# Nanobody design against a CdiA toxin EC869-like domain

The target was a CdiA toxin EC869-like domain-containing protein from Micromonosporaceae.

Target sequence: MDEMGLKGMPAPNNPTIDAFDPVTGTATSIKTKALHEGFYNGKALQTELRRDVRKLERYEGKTFGDAVINKDDIRHRQLIVGIPSGTVSNEQYAAMVDGYRYGLKRQVDVIYVIVK

Starting nanobody, numbered sequentially along the chain: EVQLLESGGGLVQAGDSLRLSCAASGRTFSINAMGWFRQAPGKEREFVAAITLEPNLLYYADSVKGRFTISRDNAKNTVYLQMNSLKPEDTAIYYCAADVGDDGKYDLGRLRADYWGQGTQVTVSS

Co-folded model of the target and the binder:
Amino acid sequence: MDEMGLKGMPAPNNPTIDAFDPVTGTATSIKTKALHEGFYNGKALQTELRRDVRKLERYEGKTFGDAVINKDDIRHRQLIVGIPSGTVSNEQYAAMVDGYRYGLKRQVDVIYVIVK
Amino acid sequence: EVQLLESGGGLVQAGDSLRLSCAASGRTFSINAMGWFRQAPGKEREFVAAITLEPNLLYYADSVKGRFTISRDNAKNTVYLQMNSLKPEDTAIYYCAADVGDDGKYDLGRLRADYWGQGTQVTVSS
Repeated sequence: MDEMGLKGMPAPNNPTIDAFDPVTGTATSIKTKALHEGFYNGKALQTELRRDVRKLERYEGKTFGDAVINKDDIRHRQLIVGIPSGTVSNEQYAAMVDGYRYGLKRQVDVIYVIVK
Repeated sequence: EVQLLESGGGLVQAGDSLRLSCAASGRTFSINAMGWFRQAPGKEREFVAAITLEPNLLYYADSVKGRFTISRDNAKNTVYLQMNSLKPEDTAIYYCAADVGDDGKYDLGRLRADYWGQGTQVTVSS
């Protein structure tokens, strides 16, 4: 988190994004999906990914106190999704492809990263 | 047929950075993922990093996490490996690899290497 240059930004008080890079104008949301838990079938995963994309697509910044991200400051939107390694079902994989494509259509760059 | 051409290798000092490139040509539409392996003298070839085309998924060997970053340029069919904070133990021949089959889309974190480049030498002196 600190490596992203977010000191002085209202990260804990911003429920939609986890990081903002003022140089590139990139608003980043970070999510983890525990695909091995039983409730994460393909349909549920697709629904959650699409919801995460929509929340970030609709984020317009936040102003309170002396911490400000304005709508015009946001030039890129990035959703980073941490997922475990290992075998996934066809439906789970299809949901990940769907989330990526859904993001493309809505100017949200969806990036999956393997976490342990 | 897919051909892979690596570039960017060389001799650097410990702590330096180096960026490797791998340009794919030929039947590039069939490529599902690209990545990097490396082989040090007397050792077996080991996985370094990979990126899939769709979904956009990145994964790294533990030994390079936080120091190496894989990225790609879809317009150029090119994958990059940015290597920071290089150590003498990173010395190896680095090979680009491509997965053109249906392998790996159901077993996340594994790169099947159907095609290989010729390799580029990276040497990190202390």

All structures and binding changes here were computed, with each variant judged by how a structure prediction model rated its interface, and none was measured.

## The CDR2 and CDR3 loops

The first variant changed the binder's Asn56 to Leu, Asp107 to His and Leu108 to Ser. In CDR2, Asn56 had rested on target Tyr100 and shared a backbone hydrogen bond with Tyr112. In CDR3, Asp107 had only grazed target Gly86 and Thr87, while Leu108 had bonded to the backbone of Gly86 and packed against Val88, Tyr93 and Met96. The predicted effect was strongly negative, and the starting design remained the incumbent. The model could not place the variant reliably. Putting a small polar serine against a nonpolar patch may have hurt, but the three mutations could not be judged separately.

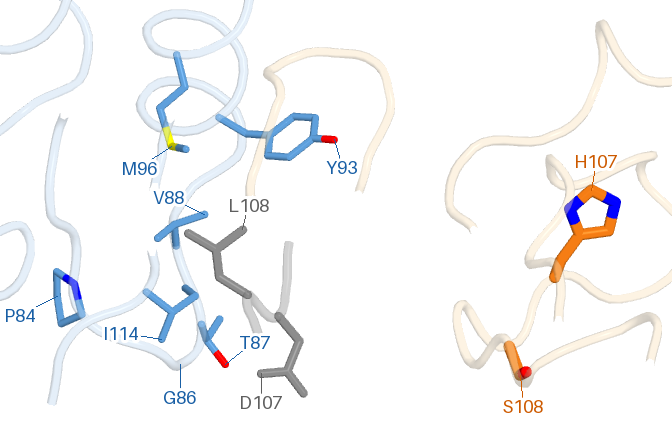
Leu108 to Ser and Asp107 to His, overlaid on the earlier design's pose near target Gly86, Val88, Tyr93 and Met96, with old side chains gray, new ones orange and target residues blue. Here and below, any dashes link polar atoms that lie close in one sampled model; only those that persist from model to model count as bonds in the text.

Next came binder Glu54 to Val. The glutamate had lain against Val97, Tyr100 and Arg101 on the target's helix, with a salt bridge to Arg101 and a backbone hydrogen bond to Tyr93. The variant ranked about level with the incumbent and was not kept. Valine lost Arg101 but retained the other contacts, and binder Asn56 gained a hydrogen bond to the backbone of target Val110. The salt bridge appeared dispensable in this setting.

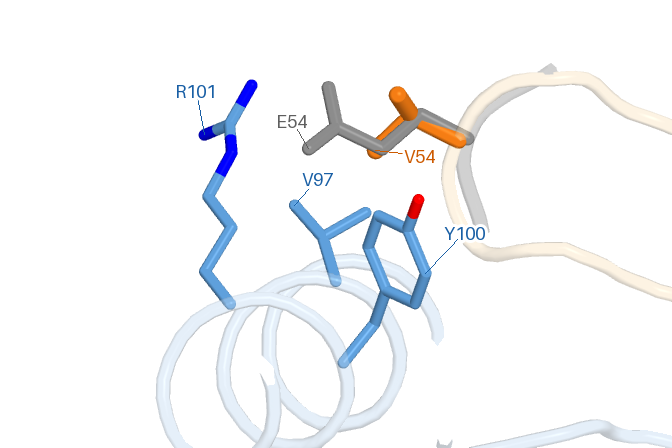
Glu54 to Val beside target Val97, Tyr100 and Arg101.

Another variant combined Leu57 to Trp, Asp107 to Phe and Leu108 to Ile in the binder. Leu57 had sat against target Ile83, Tyr112 and Ile114, Asp107 at the fringe by Gly86 and Thr87, and Leu108 against Val88, Tyr93 and Met96. Binding was predicted to weaken sharply, and the mutations were dropped. No dependable pose emerged. The large rings may have crowded the interface, though no single mutation could be blamed.

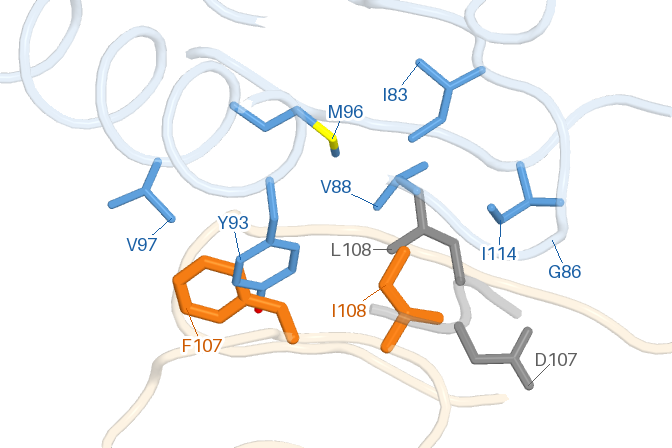
Leu108 to Ile and Asp107 to Phe, overlaid on the earlier design's pose near target Gly86, Val88, Tyr93 and Met96.

Binder Leu58 to Met altered a residue that had touched target Ile111 and paired its backbone with Tyr112 and Ile114, as neighboring strands do in a sheet. This variant ranked far lower and was set aside. With no trustworthy pose, there were no new contacts to explain the drop. Possibly the compact, branched leucine supported the strand pairing better than a flexible methionine.

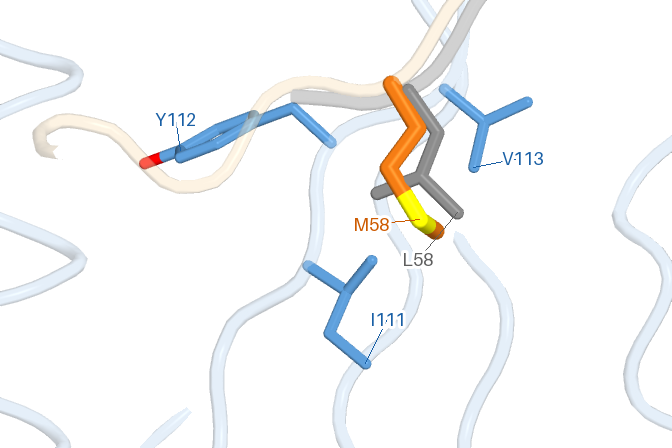
Leu58 to Met beside target Ile111, Tyr112 and Val113.

Binder Leu108 to Ile was then tested alone, at the position that had met target Gly86, Val88, Tyr93 and Met96. It was predicted to diminish binding, so leucine stayed. Isoleucine kept the Gly86 backbone bond and the contacts with Val88 and Tyr93, but traded Met96 for Ser85 and Ile114. Because isoleucine branches closer to the backbone, it probably fitted this patch differently despite being equally large.

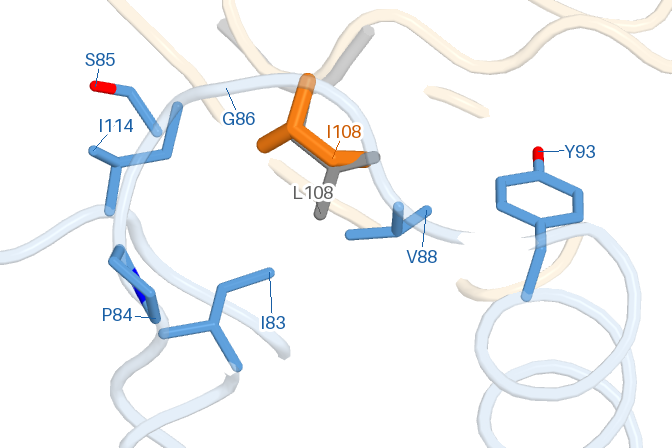
Leu108 to Ile among target Ser85, Gly86, Val88, Tyr93 and Ile114.

## CDR2 between the target's helix and strand

The binder's Asn56 to Gln lengthened the side chain that had touched target Tyr100, beside the backbone bond to Tyr112. The mutation was predicted to strengthen binding, and the variant became the incumbent. Glutamine kept those contacts and also reached target Ile111. Nearby, binder Pro55 picked up target Tyr100 and binder Leu58 picked up Val113, while Glu54 lost its Tyr93 bond and its Val97 contact. A longer amide may have settled the loop against the strand while remaining able to form hydrogen bonds.

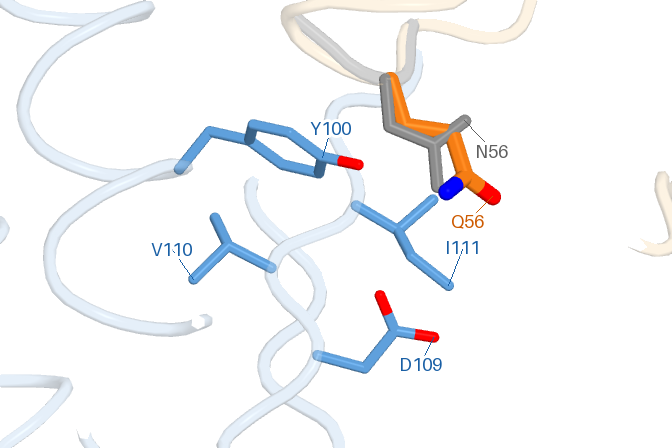
Asn56 to Gln near target Tyr100, Asp109, Val110 and Ile111.

Binder Leu57 to Glu placed a charge where leucine had packed against target Tyr112 and Ile114. The predicted effect was steeply negative, and the incumbent stood. The model found no convincing arrangement for the pair. A carboxylate on this nonpolar surface would probably have had to shed water without gaining a charged partner.

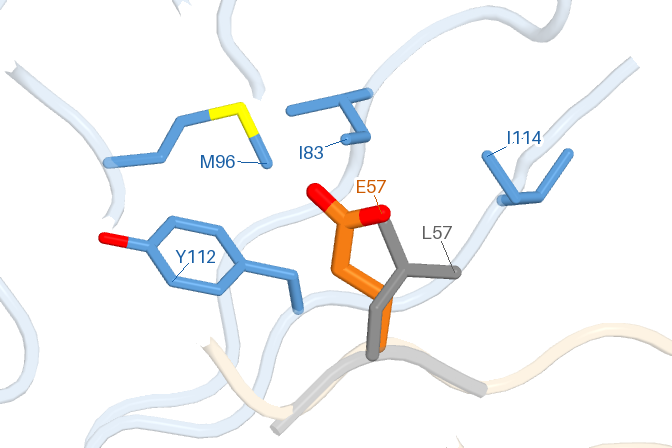
Leu57 to Glu, overlaid on the earlier design's pose near target Ile83, Met96, Tyr112 and Ile114.

The following variant carried binder Pro55 to Val. Proline had nestled among target Tyr93, Met96, Val97, Tyr100 and Tyr112. This variant ranked higher and took over as the incumbent. Valine held the same contacts except Tyr100. Binder Glu54 also left Tyr100, but hydrogen-bonded to Tyr93 and packed against Tyr93 and Val97, while binder Leu58 lost target Val113. Valine likely suited the hydrophobic site while freeing the loop from proline's backbone constraint.

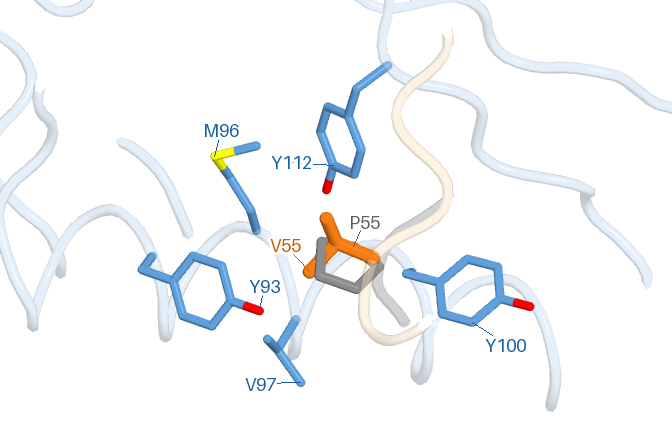
Pro55 to Val among target Tyr93, Met96, Val97, Tyr100 and Tyr112.

Binder Glu54 to Val was tried again, now alongside Val55 and Gln56. Here the glutamate had hydrogen-bonded to target Tyr93, packed against Tyr93 and Val97, and formed the salt bridge with Arg101. Binding was predicted to weaken greatly, and Glu54 was retained. The pose was too uncertain to interpret. Since the same mutation had been neutral earlier, its effect seemed to depend on the neighboring residues, perhaps because consecutive valines strained the turn.

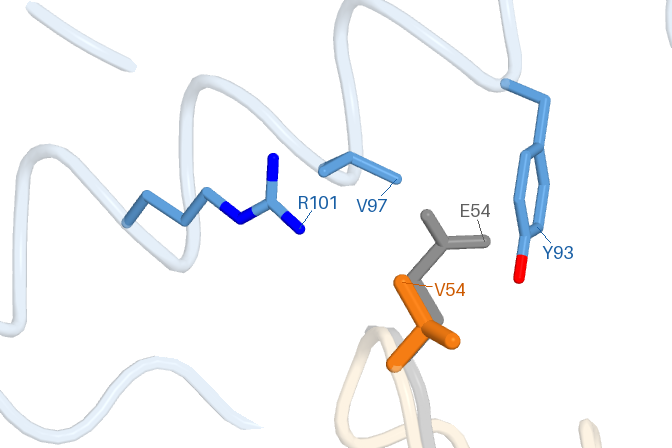
Glu54 to Val beside target Tyr93, Val97 and Arg101.

Three binder mutations then came together: Thr52 to Arg, Gln56 to Asn and Tyr59 to Phe. Thr52 had made no lasting target contact, and Tyr59 had leaned on target Ile114. Gln56 had packed against target Tyr100 and Ile111 and, in this incumbent, hydrogen-bonded to Asp109 and the backbones of Val110 and Tyr112. The combination was predicted to boost binding, and all three were carried forward. Arg52 likewise had no stable contact, Phe59 only brushed Ile114, and Asn56 gave up Asp109 and Ile111 while keeping the rest. In CDR3, Leu108 replaced Tyr106 against target Tyr93 and lost its backbone bond to Gly86. These contacts did not explain the gain, and no one mutation could be credited.

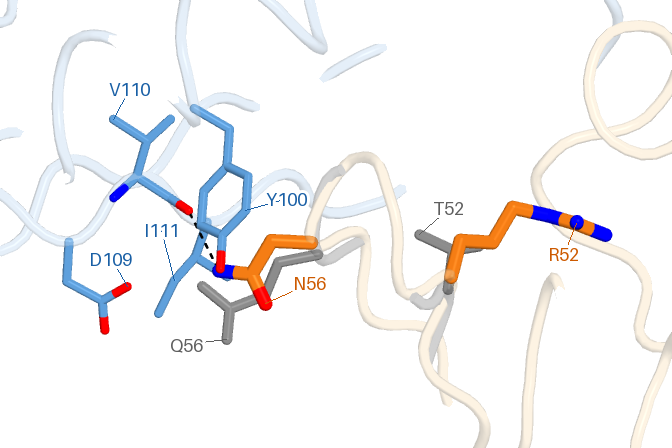
Gln56 to Asn and Thr52 to Arg, with target Tyr100, Asp109, Val110 and Ile111.

## Around target Tyr93 and Tyr100

One variant shortened three binder side chains through Glu54 to Asp, Asn56 to Ser and Asp107 to Gly. Glu54 had engaged target Tyr93, Val97 and Arg101, Asn56 had met Tyr100 and the backbones of Val110 and Tyr112, and Asp107 had skimmed Gly86 and Thr87. It ranked far below the incumbent and was discarded. Asp54 kept Tyr93 but lost Val97 and the salt bridge, Ser56 lost the Val110 bond, and Gly107 made no consistent contact. Binder Arg52 gained a hydrogen bond to target Tyr93. Reduced reach and added flexibility were both plausible causes, but their shares could not be separated.

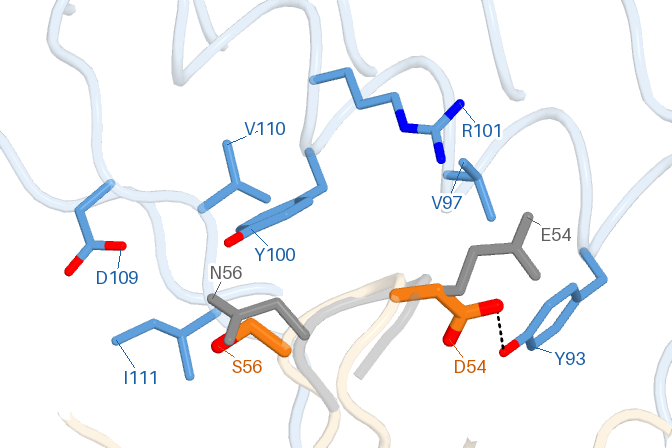
Asn56 to Ser and Glu54 to Asp near target Tyr93, Val97, Tyr100, Arg101 and Val110.

Binder Asn56 to Trp put a large ring where the amide had touched target Tyr100 and bonded to the Val110 backbone. The mutation was predicted to diminish binding severely, so asparagine stayed. Tryptophan kept Tyr100 and the Tyr112 backbone bond and added Ile111, but lost the Val110 bond. Binder Val55 lost contact with target Tyr93, while binder Tyr106 regained it. The ring's bulk may have displaced the loop.

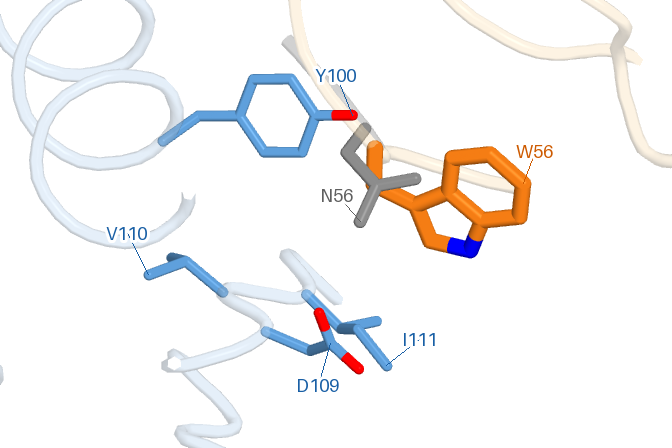
Asn56 to Trp near target Tyr100, Asp109, Val110 and Ile111.

With binder Glu54 to Met, an uncharged chain replaced the partner of target Tyr93, Val97 and Arg101. Predicted binding was essentially unchanged, and the incumbent was kept. Methionine touched only Val97. The salt bridge and Tyr93 hydrogen bond thus seemed inessential here, and a long, unbranched side chain may have been enough to fit beside Val55.

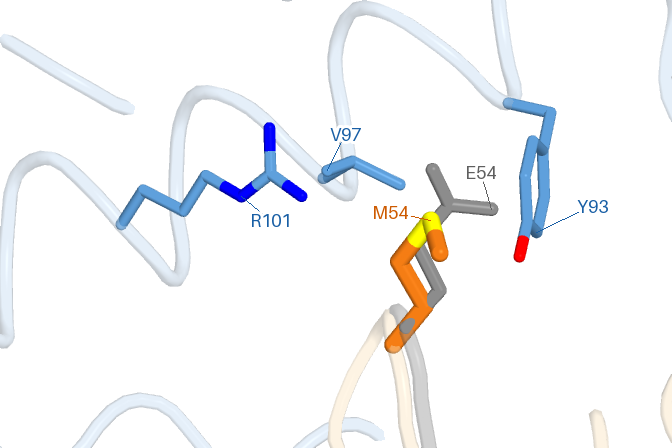
Glu54 to Met beside target Tyr93, Val97 and Arg101.

Binder Asn56 to Tyr tested another aromatic at the position facing target Tyr100 and the backbones of Val110 and Tyr112. The variant ranked lower and was not adopted. Like tryptophan, tyrosine kept Tyr100 and Tyr112, reached Ile111 and lost the Val110 bond, while binder Leu58 gained a backbone bond to target Ile114. Glutamine and both rings had all touched Ile111, so that contact alone evidently did not decide the result. A slim amide seemed to suit the site better.

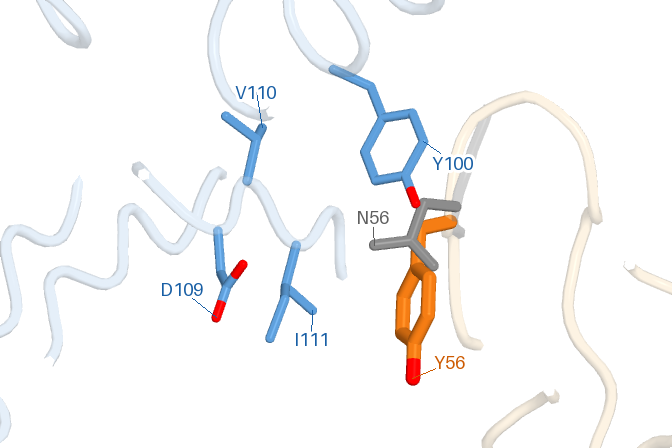
Asn56 to Tyr near target Tyr100, Asp109, Val110 and Ile111.

## The surface around target Tyr112

The next variant joined Val55 to Ser, Leu57 to Arg and Tyr106 to Phe in the binder. Val55 had packed against target Tyr93, Met96, Val97 and Tyr112, and Leu57 against Ile83, Tyr112 and Ile114. Tyr106 had only lightly touched target Gly86, Thr87 and Asn90. The predicted effect was heavily negative, and none of the three was kept. The complex could not be modelled with confidence. Polar and charged groups at two nonpolar positions were a likely cause, though none of these mutations was tested alone.

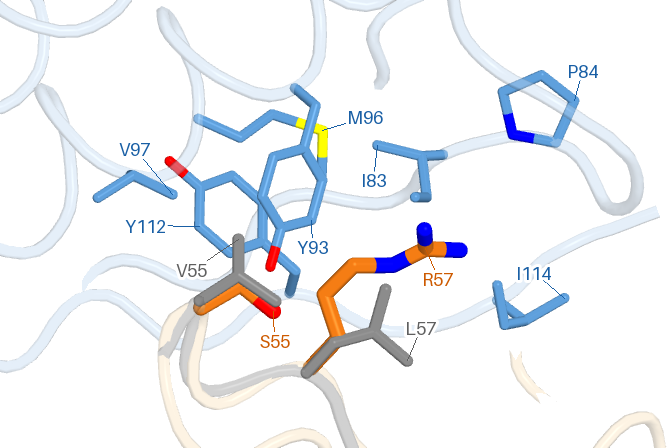
Val55 to Ser and Leu57 to Arg, overlaid on the earlier design's pose near target Ile83, Tyr93, Met96, Val97, Tyr112 and Ile114.

Binder Leu57 to Ile reshaped the side chain lying on target Ile83, Tyr112 and Ile114. It ranked about the same, leaving the incumbent in place. Isoleucine kept those contacts. Binder Leu58 and Leu108 gained backbone bonds to target Ile114 and Gly86, respectively, and Leu108 lost Met96. The site appeared to accept either branching pattern in a hydrophobic side chain of this size.

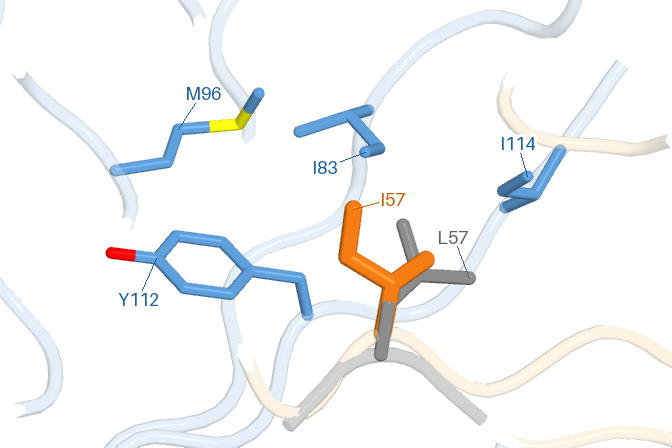
Leu57 to Ile among target Ile83, Met96, Tyr112 and Ile114.

## The whole interface

The best design carried Thr52 to Arg, Pro55 to Val and Tyr59 to Phe, with position 56 back at asparagine. It ranked far above the start, and its interface was predicted with confidence. Alongside the contacts from binder residues 54 to 58 and Leu108, framework Arg72 hydrogen-bonded to target Tyr100 and CDR3 Lys105 packed against Tyr93.

Final sequence: EVQLLESGGGLVQAGDSLRLSCAASGRTFSINAMGWFRQAPGKEREFVAAIRLEVNLLFYADSVKGRFTISRDNAKNTVYLQMNSLKPEDTAIYYCAADVGDDGKYDLGRLRADYWGQGTQVTVSS

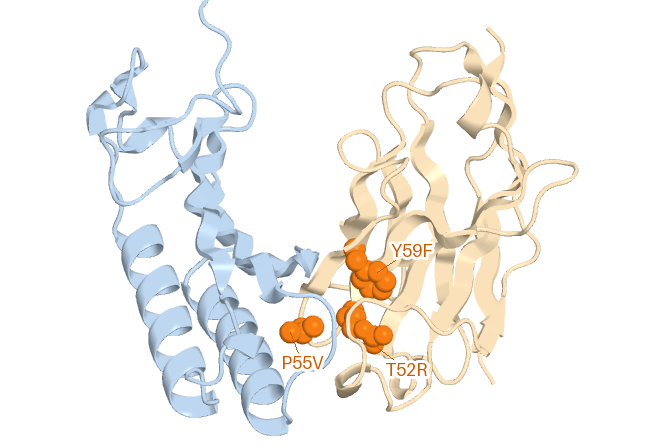
The final complex, with the target pale blue, the binder pale orange and side chains that differ from the start shown as orange spheres.

## What the target wants from a binder

The predictions favored a CDR2 that paired its backbone with the target strand at Tyr112 and covered the adjoining nonpolar surface with modestly sized aliphatic side chains. That meant valine at binder position 55 against target Tyr93, Met96 and Val97, leucine or isoleucine at 57 against Ile83, Tyr112 and Ile114, and leucine at 58 against Ile111. In CDR3, leucine was preferred at 108, against target Val88, Tyr93 and Met96.

Binder position 56, beside target Tyr100, did best with an amide, either asparagine or glutamine. Position 54 accepted glutamate or methionine, so a salt bridge to target Arg101 appeared optional. Arg52 and Phe59 were supported only as part of a combination.

The predictions argued against aromatics at binder position 56, charge at 57, methionine at 58, isoleucine at 108, and valine at 54 alongside Val55 and Gln56. Even conservative mutations needed checking in the loop that would carry them.